Mutations in an antibody Fv against elongation factor Ts

The starting design is an antibody Fv modelled against elongation factor Ts from Candidatus Desantisbacteria, possibly a single domain of that protein.

Target sequence: MNEGDAIKELRKSTGAPILDCRKVLKECGGDTEKARVILKEKGFAKAQRLESRSANQGTVASYIHHDGKAGALVEINCETDFVAKNEIFKALAKEITMQIVACSPLCVARENVSPDAVAKIPENEREDFYKTSCLLEQPSIRDGAVTIRDLIKEAMSKLGENIVVKRFIRYKVGE

Starting design: VH: EVQLVESGGGLVQPKGSLKLSCAASGFTFSSYSMNWVRQAPGKGLEWVARIHLKSTDYVTYYADSVKDRFTISRDDSQSMLYLQMNNLKTEDTAMYYCVRSRIQYWGQGTSVTVSS VL: DIQMTQSPASLSASVGETVTITCRASGNIFDLLAWFQQKQGKSPQLLVYNADFLADGVPSRFSGSGSGTQYSLKINSLQPEDFGSYYCQHDFNNLRTFGGGTKLEIK

Computed backbone of the complex, before any changes:
Amino acid sequence: MNEGDAIKELRKSTGAPILDCRKVLKECGGDTEKARVILKEKGFAKAQRLESRSANQGTVASYIHHDGKAGALVEINCETDFVAKNEIFKALAKEITMQIVACSPLCVARENVSPDAVAKIPENEREDFYKTSCLLEQPSIRDGAVTIRDLIKEAMSKLGENIVVKRFIRYKVGE
Amino acid sequence: EVQLVESGGGLVQPKGSLKLSCAASGFTFSSYSMNWVRQAPGKGLEWVARIHLKSTDYVTYYADSVKDRFTISRDDSQSMLYLQMNNLKTEDTAMYYCVRSRIQYWGQGTSVTVSS
Amino acid sequence: DIQMTQSPASLSASVGETVTITCRASGNIFDLLAWFQQKQGKSPQLLVYNADFLADGVPSRFSGSGSGTQYSLKINSLQPEDFGSYYCQHDFNNLRTFGGGTKLEIK
């Protein structure tokens, strides 16, 4: 397979920019299958590099359950007002807010759990605790095999900016 | 541009088998959950099956009407989605669509007719 | 499994009218609901996702609303190109169940 045909195939199968396809294919010595794997992983690696960037724009999203008995407010940050107004970002913010109401996380991330609280949990049960109690670790109510962290990373890859759930508050009548 | 092209439909006898294919391009196929949806002639839409990502060990879900007869699979290296249909029944006659989850995009469909 | 009850099954309306199609879920789906338009002989097209988010390229005369178990699609100022079939679909808890559909005919 010549380089032009290989690049065309990689672009079709991965959606990556032509320059990335060419660079990775060259790094793989023309191995199209190896290059395809690397290019698909670059989307997640891009999100990982974005995570270190400051994010001071964003939105406050809300969701009130239809019976009026539960609700949440969530501050979700991004880098620019352009992304804050983007429909992908707004849809993500709403979905995270609905997740919080449905699944009652205690905090955003596992590092928000105090060492004293973790120490009280048997070591072999700690992962289950994080997956239930930490928003970013929770399985999505839409797709139980995808975590909220995964949804954020996907949005970051598409929007090209860091996205952070800063904080949330959840109320339920009688709690 | 996103493209989903189904193929492999045709005429098959009851209790026969058929394998549908869907070639995907214009997006990172391995990053999307994929579905088959069908529509019997003159009828509504029926979701058939979904397959998730490699990160979930390709977990699958099926409608009750096709469970244990149909198998959804994917080949991320070739950007291909498949539907293996076994023990076909006349009520499986439909247009079969390949559908990308979130932000949804639909192929044009491939026709399956199960008739003796 | 959550069932979707869509109504009406058919609807006739004139150009310029406003119509509303409803979809009821048998349990809470947390706004994880989409609306699709299917013109005769064509593949379905996404109109609305997450109950009230309009898909790219969809005219603003379309709008989605609802929460919990009750959802609606509203079409303001109906146009000739709007006739066809409409479907709701939930995407809650790994499944992707469609409603029975609504056939919209223009008088």

Numbering runs sequentially along each chain, and antibody residues are marked heavy or light. The Fv sits around the target loop from I141 to V146, with heavy CDR-H2 against D143, A145 and V146, and light CDR-L3 along I141, R142 and G144. Light CDR-L1 and CDR-L2 reach target H65 and the helix carrying K94 and M98. All structures and binding effects here come from computation, not measurement. Each mutant is compared with the parent sequence, the best design up to that point.

Light D91W gives a predicted loss. The aspartate in CDR-L3 packs against target R142 and forms a salt bridge with it. Tryptophan removes the charge and adds a bulky ring, probably a poor exchange beside an arginine, and the mutant cannot be placed reliably.

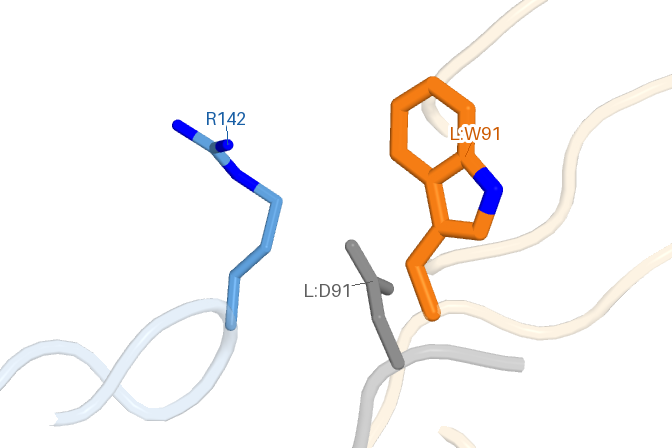
Light D91W beside target R142, with the old side chain gray, the new one orange and target residues blue. Dashes in these pictures mark polar contacts in a single prediction; only those that persist from model to model count as bonds in the text.

Heavy H52A with heavy T56I also comes out as a predicted loss. The histidine hydrogen-bonds to target D143 and lies against A145 and V146, while the threonine touches A145. Alanine would give up the ring and its bond, and isoleucine adds nonpolar bulk, but the pose is uncertain and either could be responsible.

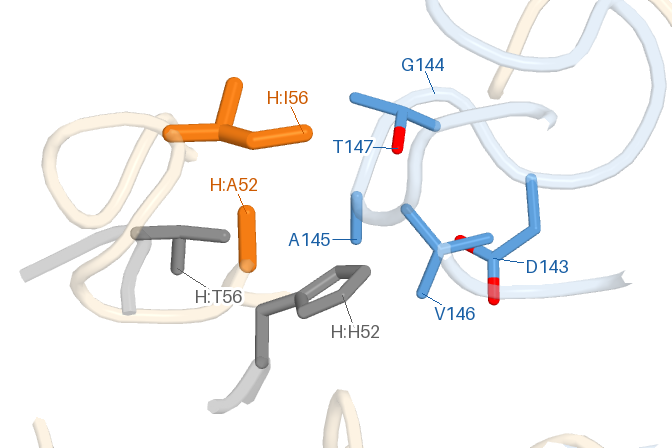
Heavy H52A and T56I beside target D143 to T147.

Heavy S31D with light N28S brings a predicted gain. Heavy 31 has no lasting target contact as either residue. At light 28, the asparagine's hydrogen bond to target H65 gives way to a serine that only brushes H65 and H66. Elsewhere, heavy H52, L53 and R102 gain contact with target G144, A145 and V146 respectively, suggesting a closer seating on the loop. Neither mutation can be credited alone, and both enter the parent sequence.

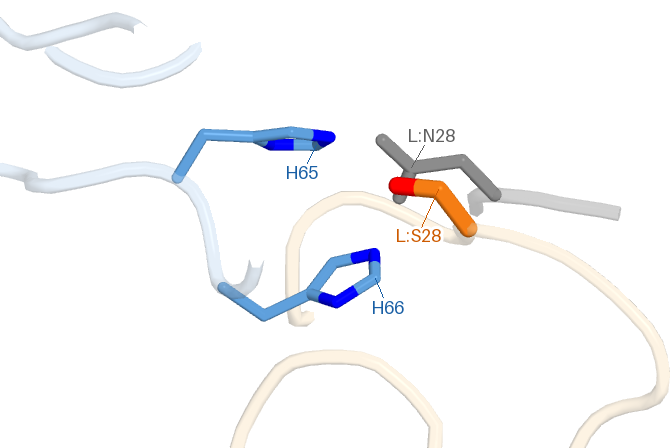
Light N28S beside target H65 and H66.

A large predicted loss follows from heavy S101A with light F30E. The serine only grazes target D143, whereas the phenylalanine rests on Y63, H65, A102 and I141. A charge on that largely nonpolar patch is a plausible cause, though the mutations are not separated and no dependable pose emerges.

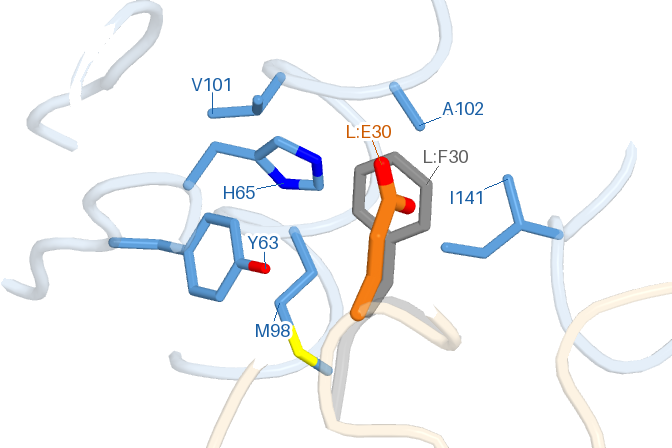
Light F30E, overlaid on the parent's pose, near target Y63, H65, A102 and I141.

Light D52S with light N94Q is a large predicted loss as well. In the parent sequence, the aspartate forms a salt bridge with target K94 and the asparagine hydrogen-bonds to the backbone of G144. Serine lacks the charge, and glutamine may be too long for the backbone bond. The mutant's position on the target is unresolved.

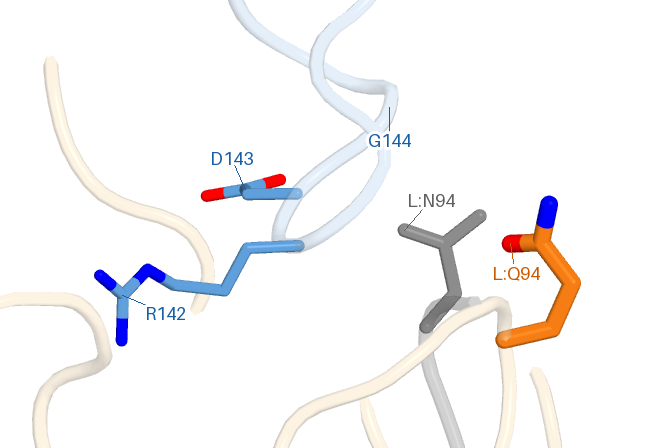
Light N94Q, overlaid on the parent's pose, near target R142, D143 and G144.

Heavy G26Y and light F53I together produce a large predicted loss. The glycine makes a backbone-to-backbone hydrogen bond with target K12, and the phenylalanine lies across K90, A91 and K94. Tyrosine could restrict the heavy loop, and isoleucine may cover the helix less well than a flat ring, but there is no trustworthy model to check either idea.

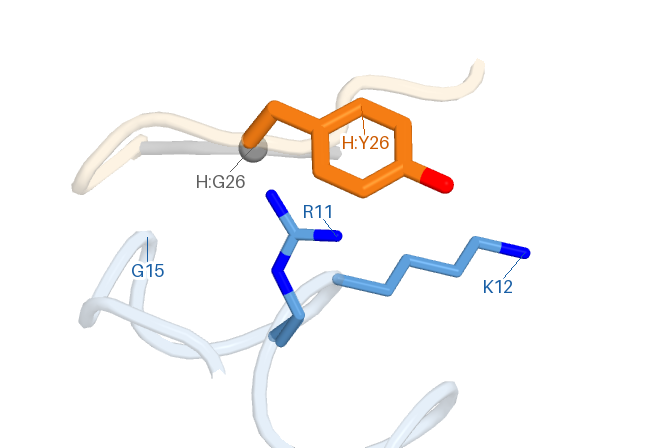
Heavy G26Y, overlaid on the parent's pose, near target R11, K12 and G15.

For light S28H with light N50E, the predicted loss is large. The serine sits at the fringe of target H65 and H66, and the asparagine hydrogen-bonds to both E95 and R142. Glutamate might suit the arginine but repel E95, while histidine could crowd position 28. The complex is too uncertain to tell.

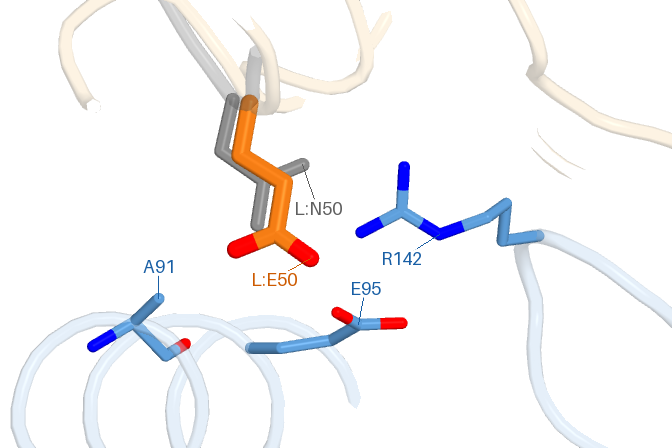
Light N50E, overlaid on the parent's pose, near target A91, E95 and R142.

Pairing heavy Y32L with light S28D leads to a large predicted loss. Leucine cannot keep the tyrosine's hydrogen bond to target E154, and aspartate brings a charge to a site that only skims H65 and H66. No convincing pose results, and the share of each mutation is unknown.

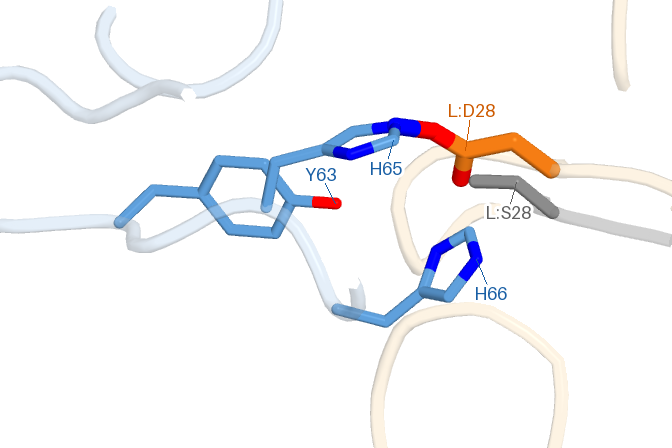
Light S28D beside target Y63, H65 and H66.

Heavy L53I leaves predicted binding about the same. Both isomers rest against target A145, so this small nonpolar contact seems indifferent to where the side chain branches. The parent sequence keeps leucine.

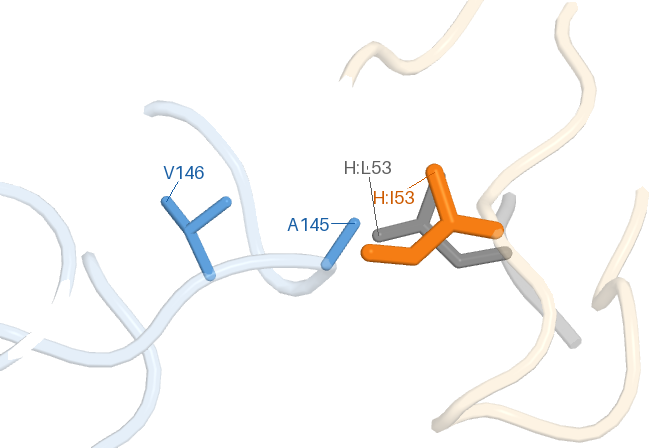
Heavy L53I beside target A145 and V146.

Heavy R102K with light S28R shows a large predicted loss. The CDR-H3 arginine forms salt bridges with target D143 and E154 and touches V146. Lysine keeps the charge but lacks the broad guanidinium group that may be needed to span both acids. The long arginine at light 28, near target H65 and H66, could also be responsible, and the model settles on no clear pose.

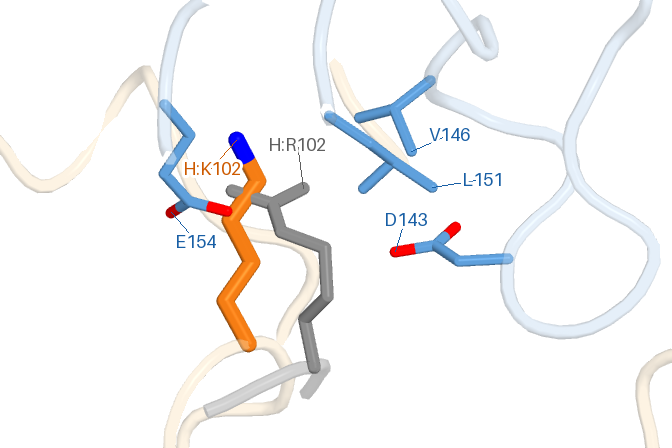
Heavy R102K, overlaid on the parent's pose, near target D143, V146, L151 and E154.

Light L32G yields a predicted gain. The leucine packs against target I141 and R142, while glycine hardly reaches R142. Its neighbours pick up contacts: light S28 hydrogen-bonds to target H66, and light F30 meets M98 and bonds through its backbone to R142. Light D91 stops packing against R142. Removing the side chain probably gives CDR-L1 room to settle, and the glycine joins the parent sequence.

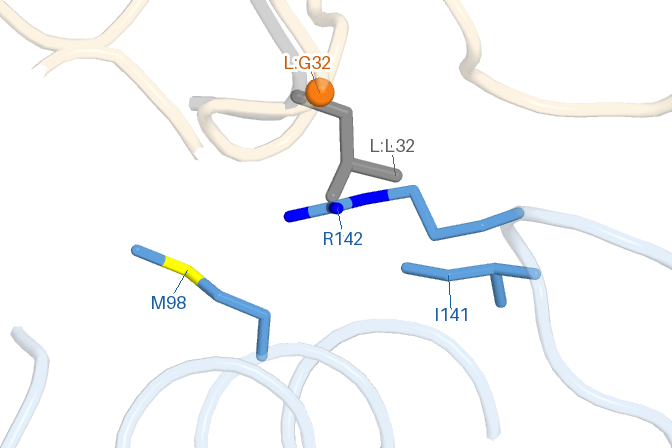
Light L32G beside target M98, I141 and R142.

Heavy T56S with light N94D makes little predicted difference. Serine keeps the contact with target A145 and adds a hydrogen bond to its backbone. Aspartate preserves the bond to the G144 backbone but sits near the like charge of D143. These effects may cancel or may simply be small, and neither mutation is kept here.

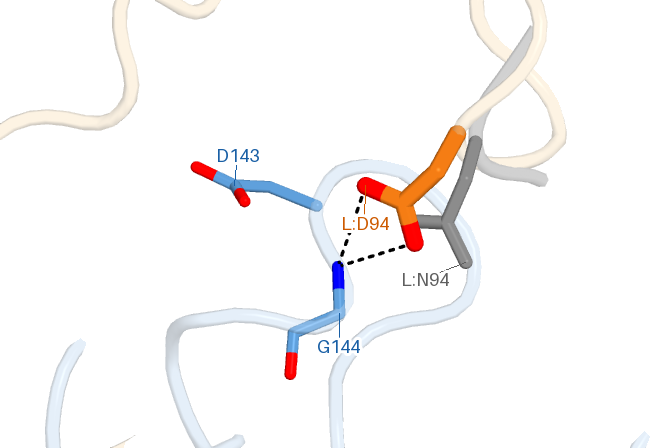
Light N94D beside target D143 and G144.

On its own, heavy T56S is likewise about neutral in the prediction. The serine now only skims target G144 and A145, so the threonine's methyl group seems to add little. This also suggests that light N94D was close to neutral in the preceding mutant. The parent sequence is unchanged.

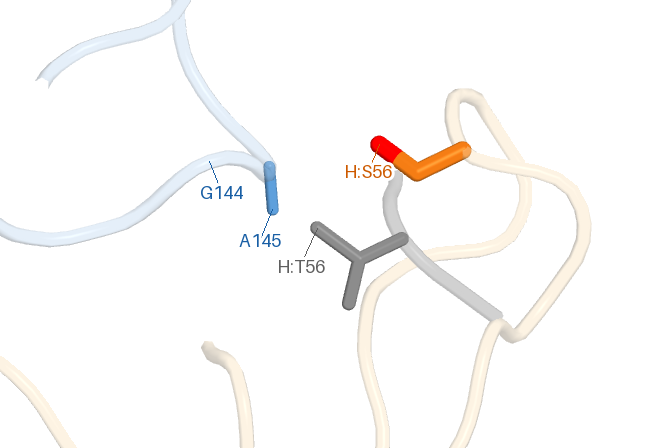
Heavy T56S beside target G144 and A145.

Light G32S with light F53Y incurs a large predicted loss. Serine restores a side chain near target R142, and tyrosine adds a hydroxyl to the ring lying on K90, A91 and K94. Both additions are small, so the fit may be tight at one of these sites, but without a reliable pose the size of the loss is unexplained.

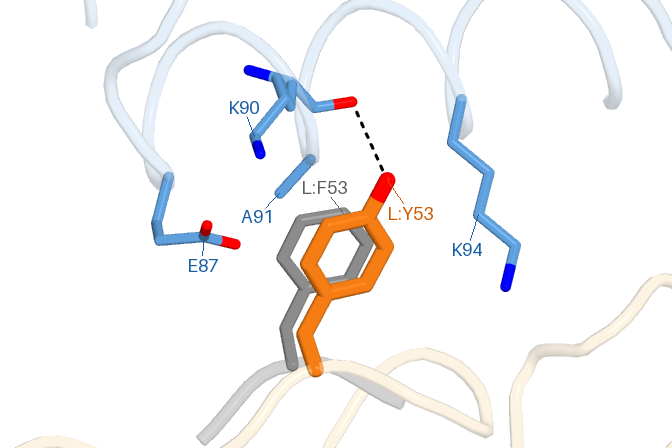
Light F53Y beside target E87, K90, A91 and K94.

Heavy H52Y results in a predicted loss. Like the histidine, tyrosine lies against target G144 and A145, and it adds a hydrogen bond to the G144 backbone. Heavy E1 also comes to touch target E9. The contacts do not account for the loss, and the extra hydrogen bond is not enough to improve the design.

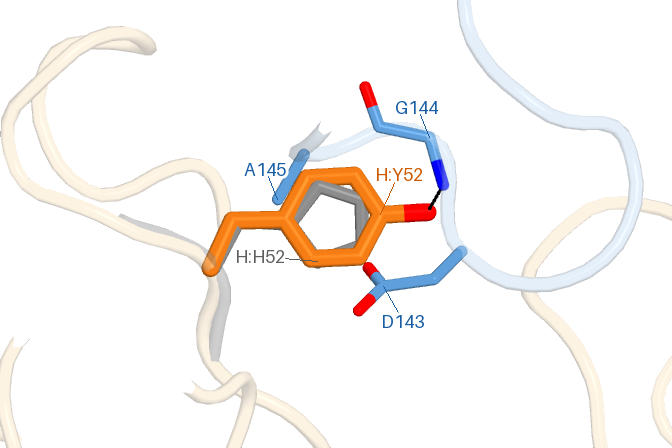
Heavy H52Y near target D143, G144 and A145, with the parent overlaid on the mutant's pose.

With light F92V and light N94D comes a predicted gain. The phenylalanine packs on target I141, whereas valine only brushes I141 and R142. Aspartate again holds the G144 backbone despite the nearby D143. Heavy R102 gains contact with target L151, and light F30 loses its backbone bond to R142. N94D looked neutral earlier, hinting that less bulk at 92 helps, but F92V is not tested alone. Both pass into the parent sequence.

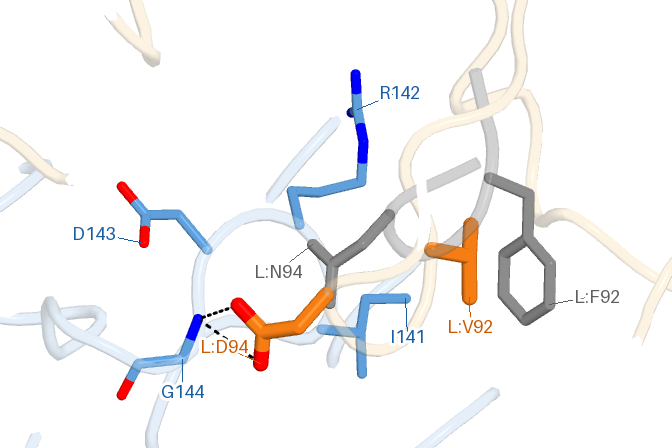
Light F92V and N94D beside target I141 to G144.

Heavy G26D with light F30L registers a predicted loss. The glycine now has no stable target contact, and aspartate merely grazes target S13. Leucine keeps M98 and gains Y63 and a backbone bond to R142, but gives up the ring's contacts with H65, A102 and I141. Light S28 also loses its bond to target H65. Poorer coverage of this patch is a likely cause, though G26D may contribute.

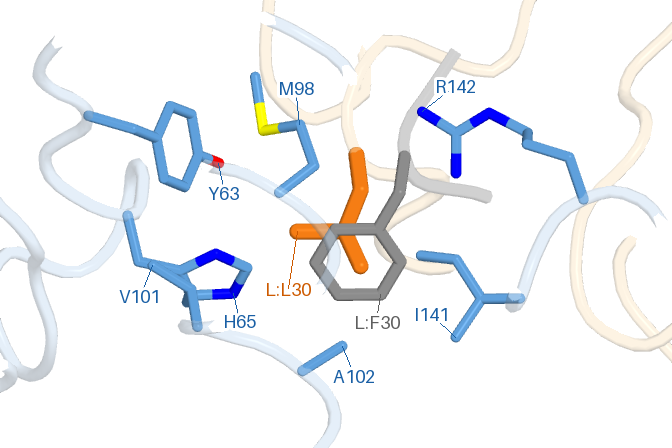
Light F30L beside target Y63, H65, M98, A102, I141 and R142.

The best design carries heavy S31D and light N28S, L32G, F92V and N94D. It shows a large predicted gain over the start, and its interface is modelled with confidence.

Final design: VH: EVQLVESGGGLVQPKGSLKLSCAASGFTFSDYSMNWVRQAPGKGLEWVARIHLKSTDYVTYYADSVKDRFTISRDDSQSMLYLQMNNLKTEDTAMYYCVRSRIQYWGQGTSVTVSS VL: DIQMTQSPASLSASVGETVTITCRASGSIFDGLAWFQQKQGKSPQLLVYNADFLADGVPSRFSGSGSGTQYSLKINSLQPEDFGSYYCQHDVNDLRTFGGGTKLEIK

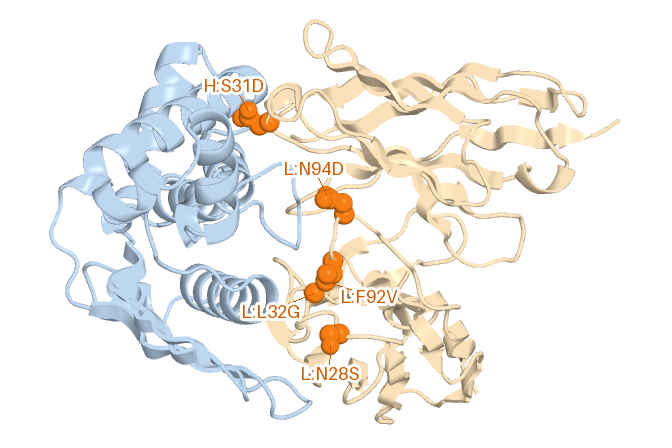
The final complex, with the target pale blue, the Fv pale orange and side chains that differ from the start as orange spheres.

The predictions favor a binder that meets the target's loop with complementary charges: light D91 against target R142, heavy R50 against D143, and heavy R102 between D143 and E154. Light N93, D94 and R96 hydrogen-bond to the loop's backbone, and heavy H52, L53 and T56 cover A145, with some latitude at 53 and 56. On the neighbouring helix, the favored design places light D31 and D52 against target K94, light N50 as a neutral polar residue between the helix and R142, and phenylalanines at light 53, over K90 and A91, and light 30, over M98, A102 and I141.

Small residues are favored nearby: glycine at light 32 and, on evidence from paired mutations only, serine at light 28 and valine at light 92. The predictions argue against tryptophan at light 91 and tyrosine at heavy 52. Less certainly, since these changes came in pairs, they also discourage replacing either phenylalanine, swapping heavy R102 for lysine, or putting a large or charged residue at light 28.